Remodelling a two-helix minibinder against a plant phosphotransfer protein

The surface that the binder covers on histidine-containing phosphotransfer protein 1-like isoform X1, from Erigeron canadensis, is mostly helical. It consists of a patch of leucine, phenylalanine and valine side chains, bordered by acidic residues, glutamines and serines. All structures and effects described here come from computational prediction, and no binding has been measured.

Target sequence: MDVSQLERQCRDYARCLYDEGDIDEQFIQLQKLQDESNPSFVFEVISLFFEDTEKLLYNLTSALHQENVDYKQVDAHVHQLKGSSSSIGALKLKNLCIVFRNYCGEKNREGCLECLQQAKRECILIRSKLEVLFNKKRRINGWDPSSPMYCLVPGAHTGTPHRTHAR

Starting binder, a 72-residue protein with two helices: SPLERLRELLEKLARKLREELKEEREKEEDEEEEDDEEEDEELKKRLKALLELLEWIKNLLEKLRKGRRRED

Backbone model:
């Protein structure tokens, strides 16, 4: 497969993610910020997002399992997750956070727990989709089969997929 | 180092913002473009994206500084 065909596959895949609502215009702009002087910029930003998100989801899980839920604390974590999701263009997570914050305002623990589970599922899905995208770009920029595959799991600098949080 | 990683990203974003603003000024001084509604809209999207990213990275940096103080 030549470089032109790989580039088309990469663009088509990104377009699919956009059309399905997985990413939005913010992600497109994030991609446009990458250049030859900073060829791993998007990967660095997205890796940071998943590291932050893992911490936020862990904190949300802990807060919602308290006997007396502090909904101000939960709302603060959801607000940060919404900000992180918006900043990288993770549209489904951003929209979920809007619903999540409504449940926080209602002090609806069951609604919050459902949103938390959906957020965990969406993080797994979008991580996998973006890993596919980055590995397609890796093939374009350097055909080196000995190079490690991109991995977005926090702390997985060896390229091995890893889950650091249960649930 | 996590602090150095975030500081480096913040510097890259700030540099890119300055470049985008400089390029836009040069186009305004130079160009004749009569109907550039699409370019203005694209610039608006890019600036919004840069500012949002800068704010997010800044907030992450503050979180790390607070966590580091607690460990100390």
């Amino acid at each position: 497969m030549d470089v032109s065909q790989l580039e088309r596959q990469c663009r088509d895949y990104a377009r699919c993610l956009y059309d399905e609502g997985d990413i939005d215009e913010q992600f497109i702009q994030l991609q446009k910020l990458q250049d030859e002087s900073n060829p791993s910029f998007v990967f660095e930003v997205i890796s940071l997002f998943f590291e932050d998100t893992e911490k936020l989801l862990y904190n949300l899980t802990s807060a919602l399992h308290q006997e007396n839920v502090d909904y101000k604390q939960v709302d603060a974590h959801v607000h940060q997750l919404k900000g992180s999701s918006s900043s990288i263009g993770a549209l489904k997570l951003k929209n979920l956070c809007i619903v999540f914050r409504n449940y926080c305002g209602e002090k609806n623990r069951e609604g919050c727990l459902e949103c938390l589970q959906q957020a965990k599922r969406e993080c797994i899905l979008i991580r996998s989709k973006l890993e596919v995208l980055f590995n397609k770009k890796r093939r374009i920029n350097g055909w080196d089969p000995s190079s490690p595959m991109y991995c977005l799991v926090p702390g997985a600098h060896t390229g091995t997929p890893h889950r650091t949080h249960a649930r | 180092s996590p602090l150095e990683r975030l500081r480096e990203l913040l510097e890259k974003l700030a540099r890119k913002l300055r470049e985008e603003l400089k390029e836009e000024r040069e186009k305004e001084e130079d160009e004749e473009e009569e109907d550039d509604e699409e370019e203005d809209e694209e610039l608006k999207k890019r600036l919004k994206a840069l500012l949002e990213l800068l704010e997010w990275i800044k907030n992450l940096l503050e979180k790390l500084r607070k966590g580091r103080r607690r460990e100390d």

Each candidate is compared with the parent sequence, meaning the best design up to that point. Binder sites are given as positions, and residues named by letter and number belong to the target unless assigned to the binder.

Candidate 1 changes R to L at position 5, in the first helix, and E to R at position 42, in the second. The arginine forms a salt bridge with E51, while the glutamate pairs with K32, hydrogen bonds to Q29 and lies near the like-charged E25. The pair is predicted to be strongly unfavorable. No reliable bound arrangement emerges, perhaps because two salt bridges are removed at once.

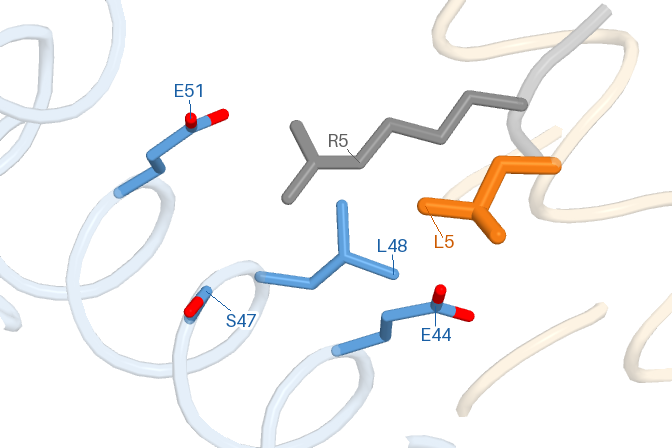
R to L at position 5 near E44, L48 and E51, with the old side chain gray, the new one orange and target residues blue. Here and below, any dashes link polar atoms that lie close in one sampled model; some don't hold up in repeat predictions, and the text doesn't count them.

Candidate 2 changes L to F at position 9, E to S at 42 and K to V at 63. The leucine rests on F41 and V45, the glutamate pairs with K32, and the lysine bonds to D52 and Q80. The prediction is a much worse binder. Its placement is again uncertain, so crowding at position 9 cannot be distinguished from lost charge pairs.

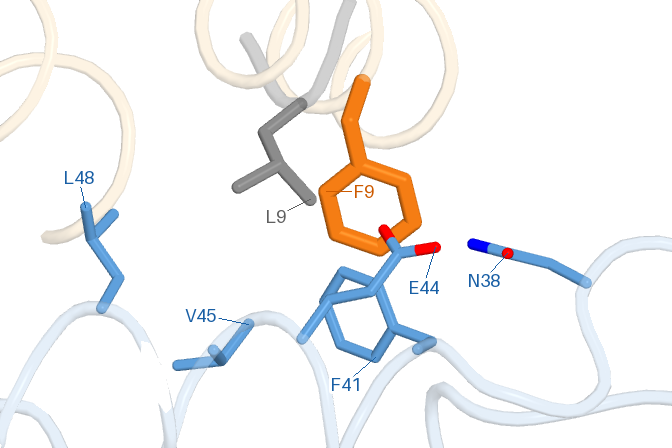
L to F at position 9, overlaid on the earlier design's pose, beside F41, V45 and L48.

Candidate 3 changes R to L at position 5, the partner of E51, and K to R at 12, where lysine touches N38 and pairs with E44. The predicted effect on binding is detrimental. The new arginine keeps the E44 bridge but leaves N38, and the leucine settles on L48. Nonpolar contact may be a poor exchange for the E51 bridge.

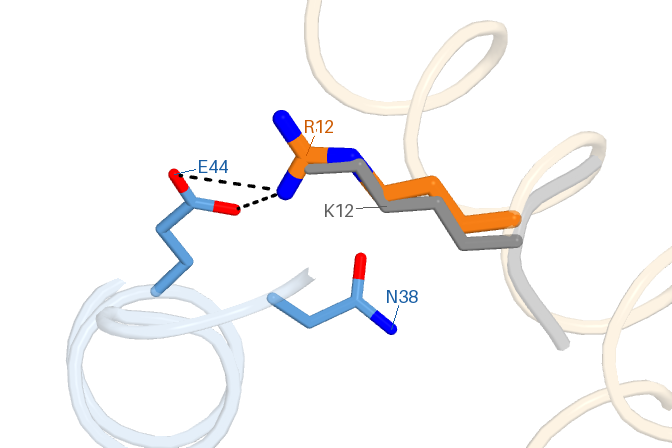
K to R at position 12, with N38 and E44.

Candidate 4 changes L to I at position 47, E to Q at 52 and R to I at 68. Only the glutamate has steady target contacts, lying against S86 and S87 and hydrogen bonding to S86. With these edits, predicted affinity rises, and all three enter the parent sequence. The glutamine bonds to the S86 backbone, while neither isoleucine engages the target. A neutral amide plausibly costs less to bury than a charge, although its contribution is not isolated.

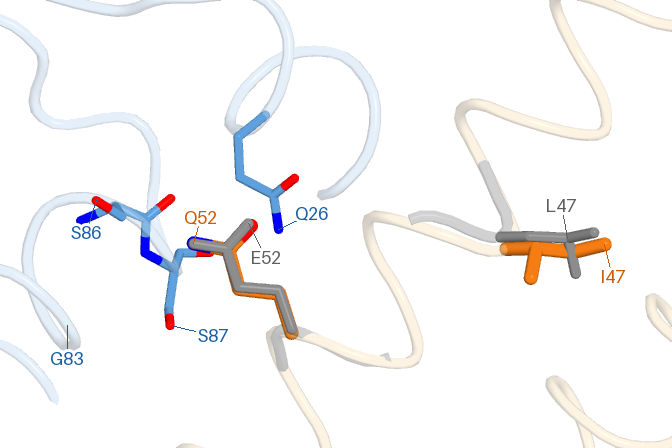
E to Q at position 52 and L to I at 47, with Q26, S86 and S87.

Candidate 5 changes E to Y at position 42, K to F at 45 and L to Y at 60. The old residues meet Q29 and K32, E25 and Q29, and L48 and D52, respectively. These edits severely compromise predicted affinity. The rings retain those neighbours, and tyrosine 60 adds a hydrogen bond to E51, but the K32 salt bridge disappears, as does the bond from binder W56 to S84. Bulky aromatics may fit these polar margins poorly.

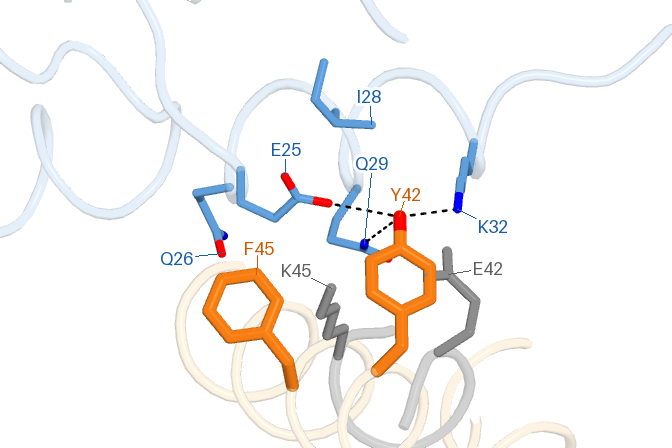
E to Y at position 42 and K to F at 45, beside E25, Q29 and K32.

Candidate 6 changes K to I at position 12, which touches N38, and W to F at 56. The tryptophan sits among V45, L48, F49, S84, S87 and I88, hydrogen bonding to S84. The predicted outcome is favorable, and both edits are carried forward. The isoleucine reaches F41, the phenylalanine keeps F49, S84 and S87, and binder L9 gains E44 and V45, although binder Q52 loses its bond to the S86 backbone. A smaller ring and an added nonpolar side chain may together seat the helices better.

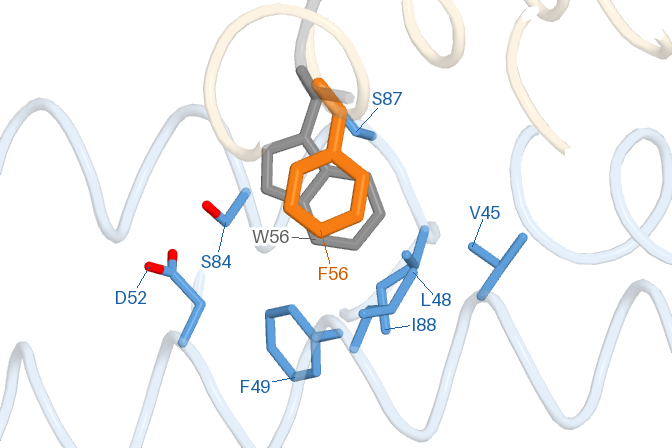
W to F at position 56, among L48, F49, S84 and S87.

Candidate 7 changes R to D at position 5, E to D at 42 and R to K at 46. Arginine 5 now bridges E44 and E51 and lies on L48, the glutamate engages Q29 and K32, and arginine 46 grazes Q29. The result is a far weaker predicted binder. Neither aspartate holds a target contact, the lysine still only grazes Q29, and binder I12 leaves F41. An acid facing two glutamates at position 5 is the likeliest liability.

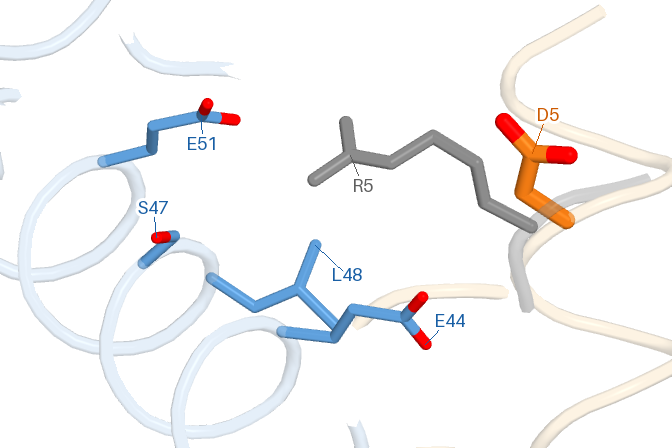
R to D at position 5, with E44, L48 and E51.

Candidate 8 changes P to L at position 2, L to I at 50 and G to E at 67. Of these, only leucine 50 contacts the target, at L33. The effect on modelled binding is favorable, and this becomes the parent sequence. The isoleucine keeps L33, leucine 2 brushes L48, and the glutamate makes no lasting contact. Binder R15 gains a hydrogen bond to S37, and binder F56 gains L48. Replacing proline and glycine may also steady the helices.

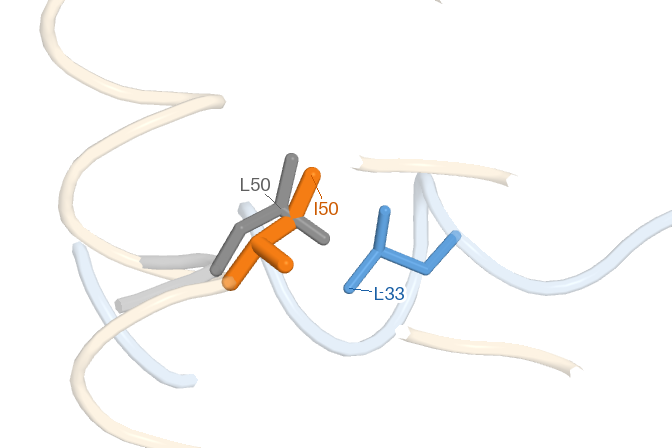
L to I at position 50, beside L33.

Candidate 9 changes S to G at position 1, which has no target partner, E to D at 42, which bonds to Q29 and K32, and R to L at 46, which skims Q29. Predicted affinity holds about steady, and the parent sequence stays. The shorter acid loses its contacts, while the leucine finds L33. Either the K32 bridge is dispensable or the new packing offsets its loss.

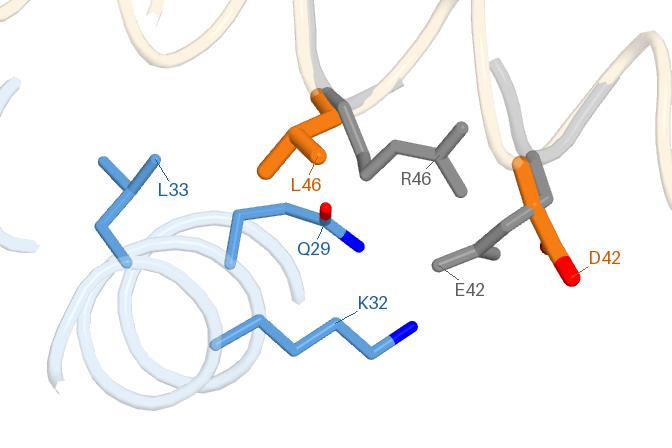
E to D at position 42 and R to L at 46, with Q29, K32 and L33.

Candidate 10 changes L to H at position 10, R to L at 46 and I to L at 57. The first has no steady contact, and the others just reach Q29 and L48, respectively. The edits leave predicted affinity essentially intact and are not kept. Leucine 46 again meets L33 and binder K45 pairs with E25, but binder E42 and Q52 each lose a hydrogen bond. Gains and losses may cancel.

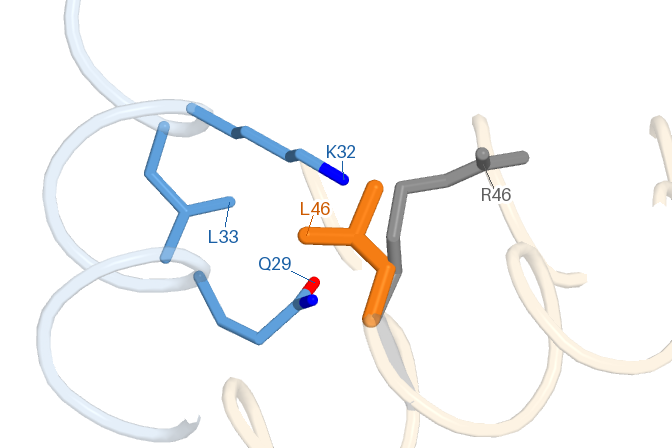
R to L at position 46, near Q29, K32 and L33.

Candidate 11 changes S to W at position 1 and E to T at 8, neither in steady contact with the target. The prediction is unfavorable. The new residues also lack partners, so contacts do not explain the decline.

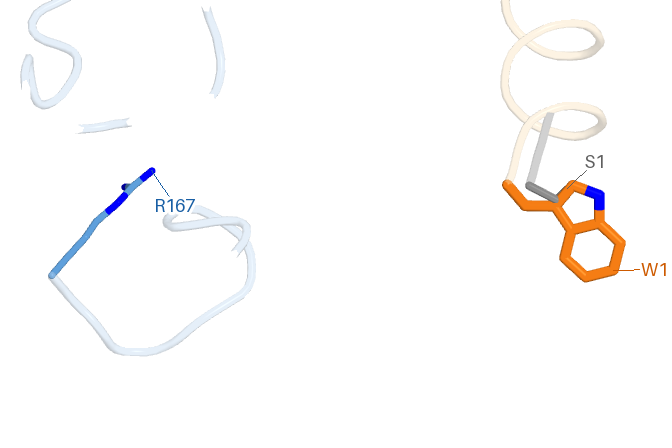
S to W at position 1, with R167.

Candidate 12 changes E to A at position 11 and E to R at 38, both free of target contacts, and K to A at 45, which lies against E25 and Q29. Little change in binding is predicted, and the parent sequence remains. Alanine 45 only skims Q29, and binder E42 is no longer near E25. The lysine's packing seems expendable, possibly offset by reduced repulsion.

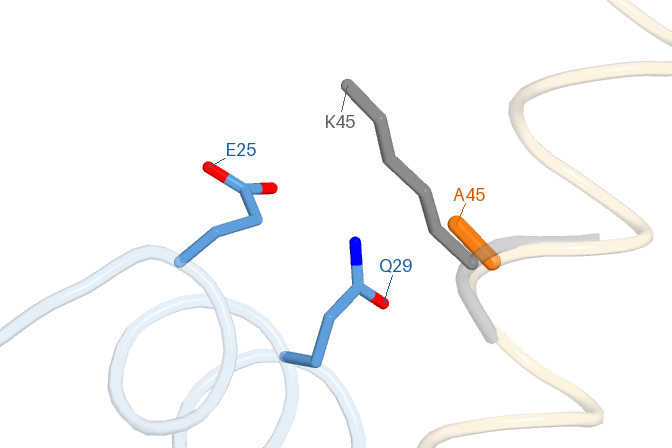
K to A at position 45, with E25 and Q29.

Candidate 13 changes L to K at position 9, R to L at 46 and E to A at 62. The leucine covers F41, E44 and V45, the arginine grazes Q29, and the glutamate has no partner. The computed effect on binding is detrimental. The lysine turns to S37 and N38, and binder R5 loses L48 and E51. Leucine 46 meets L33 as in the two candidates that tolerate it, so suspicion falls on a charge displacing the first helix from the nonpolar patch.

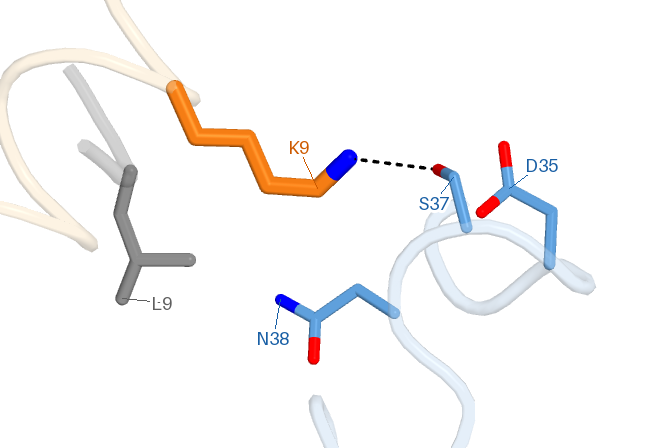
L to K at position 9, with the old binder overlaid on the new pose, near D35, S37 and N38.

Candidate 14 changes S to D at position 1, L to I at 60 and K to M at 63. The serine is unengaged, the leucine rests on L48 and D52, and the lysine bonds to D52 and Q80. With these edits, predicted affinity falls. The isoleucine scarcely reaches its neighbours, the methionine merely leans on Q80, and binder Q52 loses its bonds to S86 and S87. Looser packing and the missing salt bridge probably both contribute.

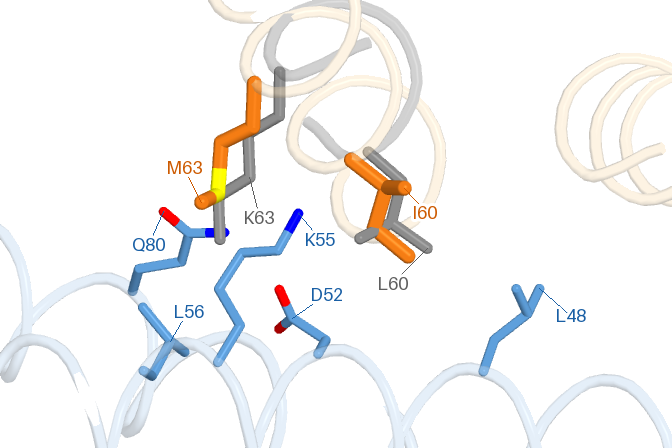
K to M at position 63 and L to I at 60, with L48, D52 and Q80.

Candidate 15 changes L to Y at position 6, K to R at 45 and F to L at 56. These residues touch L48, then E25 and Q29, and then L48, F49, S84 and S87, respectively. The combination compromises predicted affinity. The tyrosine keeps L48 and the arginine keeps only E25, while leucine 56 loses L48 and F49, suggesting that it underfills the site.

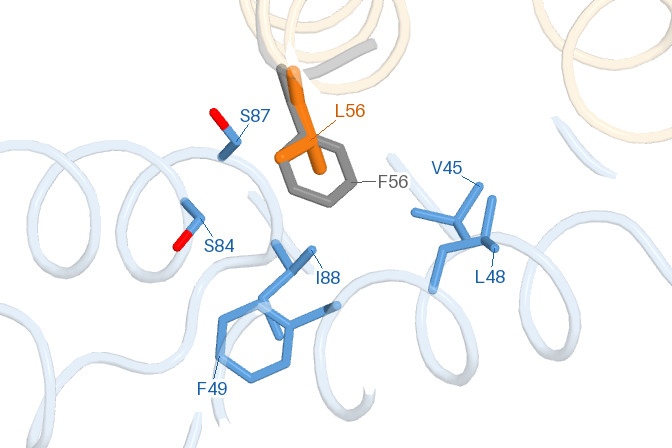
F to L at position 56, with L48, F49, S84 and S87.

Candidate 16 changes L to I at position 2, E to D at 8 and L to V at 9. Leucine 2 brushes L48, the glutamate has no partner, and leucine 9 covers F41, E44 and V45. The predicted outcome is highly unfavorable. None of the replacements holds a contact, and binder R5 loses both salt bridges. Valine may be too short to anchor the helix, and all three new residues are poorer helix formers.

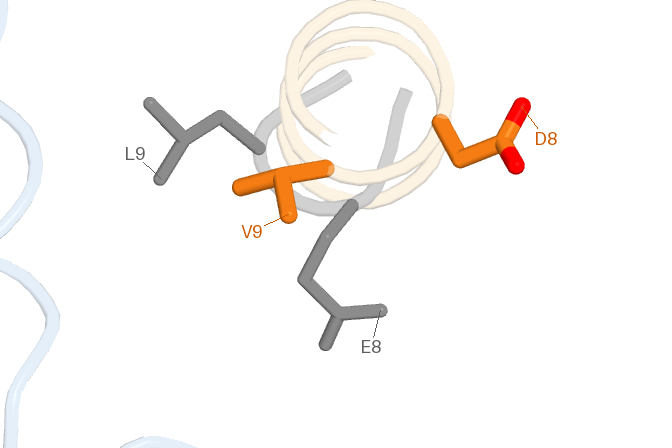
L to V at position 9 and E to D at 8, with the old binder overlaid on the new pose and no target residue close enough to draw.

Candidate 17 changes L to W at position 13, K to E at 45 and Q to S at 52. The leucine touches F41, the lysine E25 and Q29, and the glutamine Q26, S86 and S87. A much worse binder is predicted. The tryptophan spans L33 and F41, the glutamate is unengaged, and the serine retains only S87. Binder R5 and L6 leave L48, and the E51 bridge breaks. The large ring may shift the first helix, and E25 may repel the new acid.

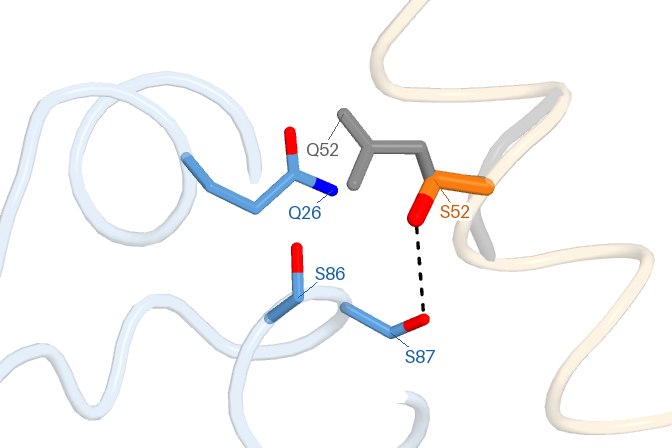
Q to S at position 52, with Q26, S86 and S87.

The best design overall is candidate 8, which combines its own edits with those of candidates 4 and 6. It has a confidently modelled interface and is predicted to bind far better than the starting design.

Final sequence: SLLERLRELLEILARKLREELKEEREKEEDEEEEDDEEEDEELKKRIKAILQLLEFIKNLLEKLRKEIRRED

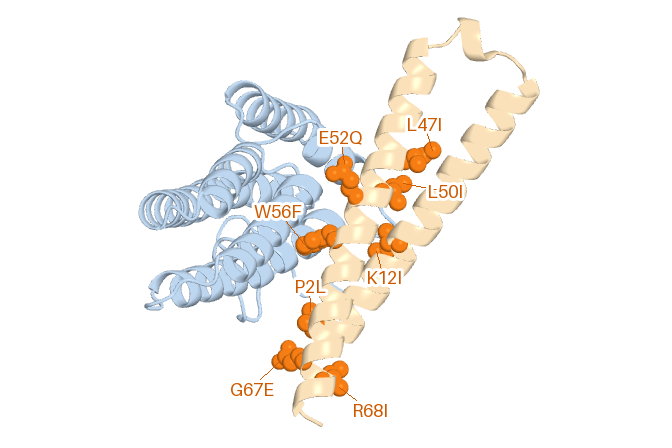
The final complex, with the target pale blue, the binder pale orange and side chains that differ from the start as orange spheres.

Because every candidate combines edits, preferences at single positions remain inferences. The predictions favor a nonpolar core, with binder L9, I12 and L13 around F41, binder L6 and L60 on L48, binder I50 and L53 on L33 and L30, and phenylalanine at position 56 against L48 and F49. At the margins, they favor arginine at 5 for E44 and E51, lysine at 63 for D52 and Q80, and neutral glutamine at 52 beside S86 and S87. Positions 42, 45 and 46 tolerate some substitution, including aspartate, alanine and leucine, respectively. The predictions discourage removing the positive charge at 5 or 63, replacing leucine 9, shrinking position 56 to leucine, adding an acid at 45, and placing bulky aromatics at 13 or along the polar rim.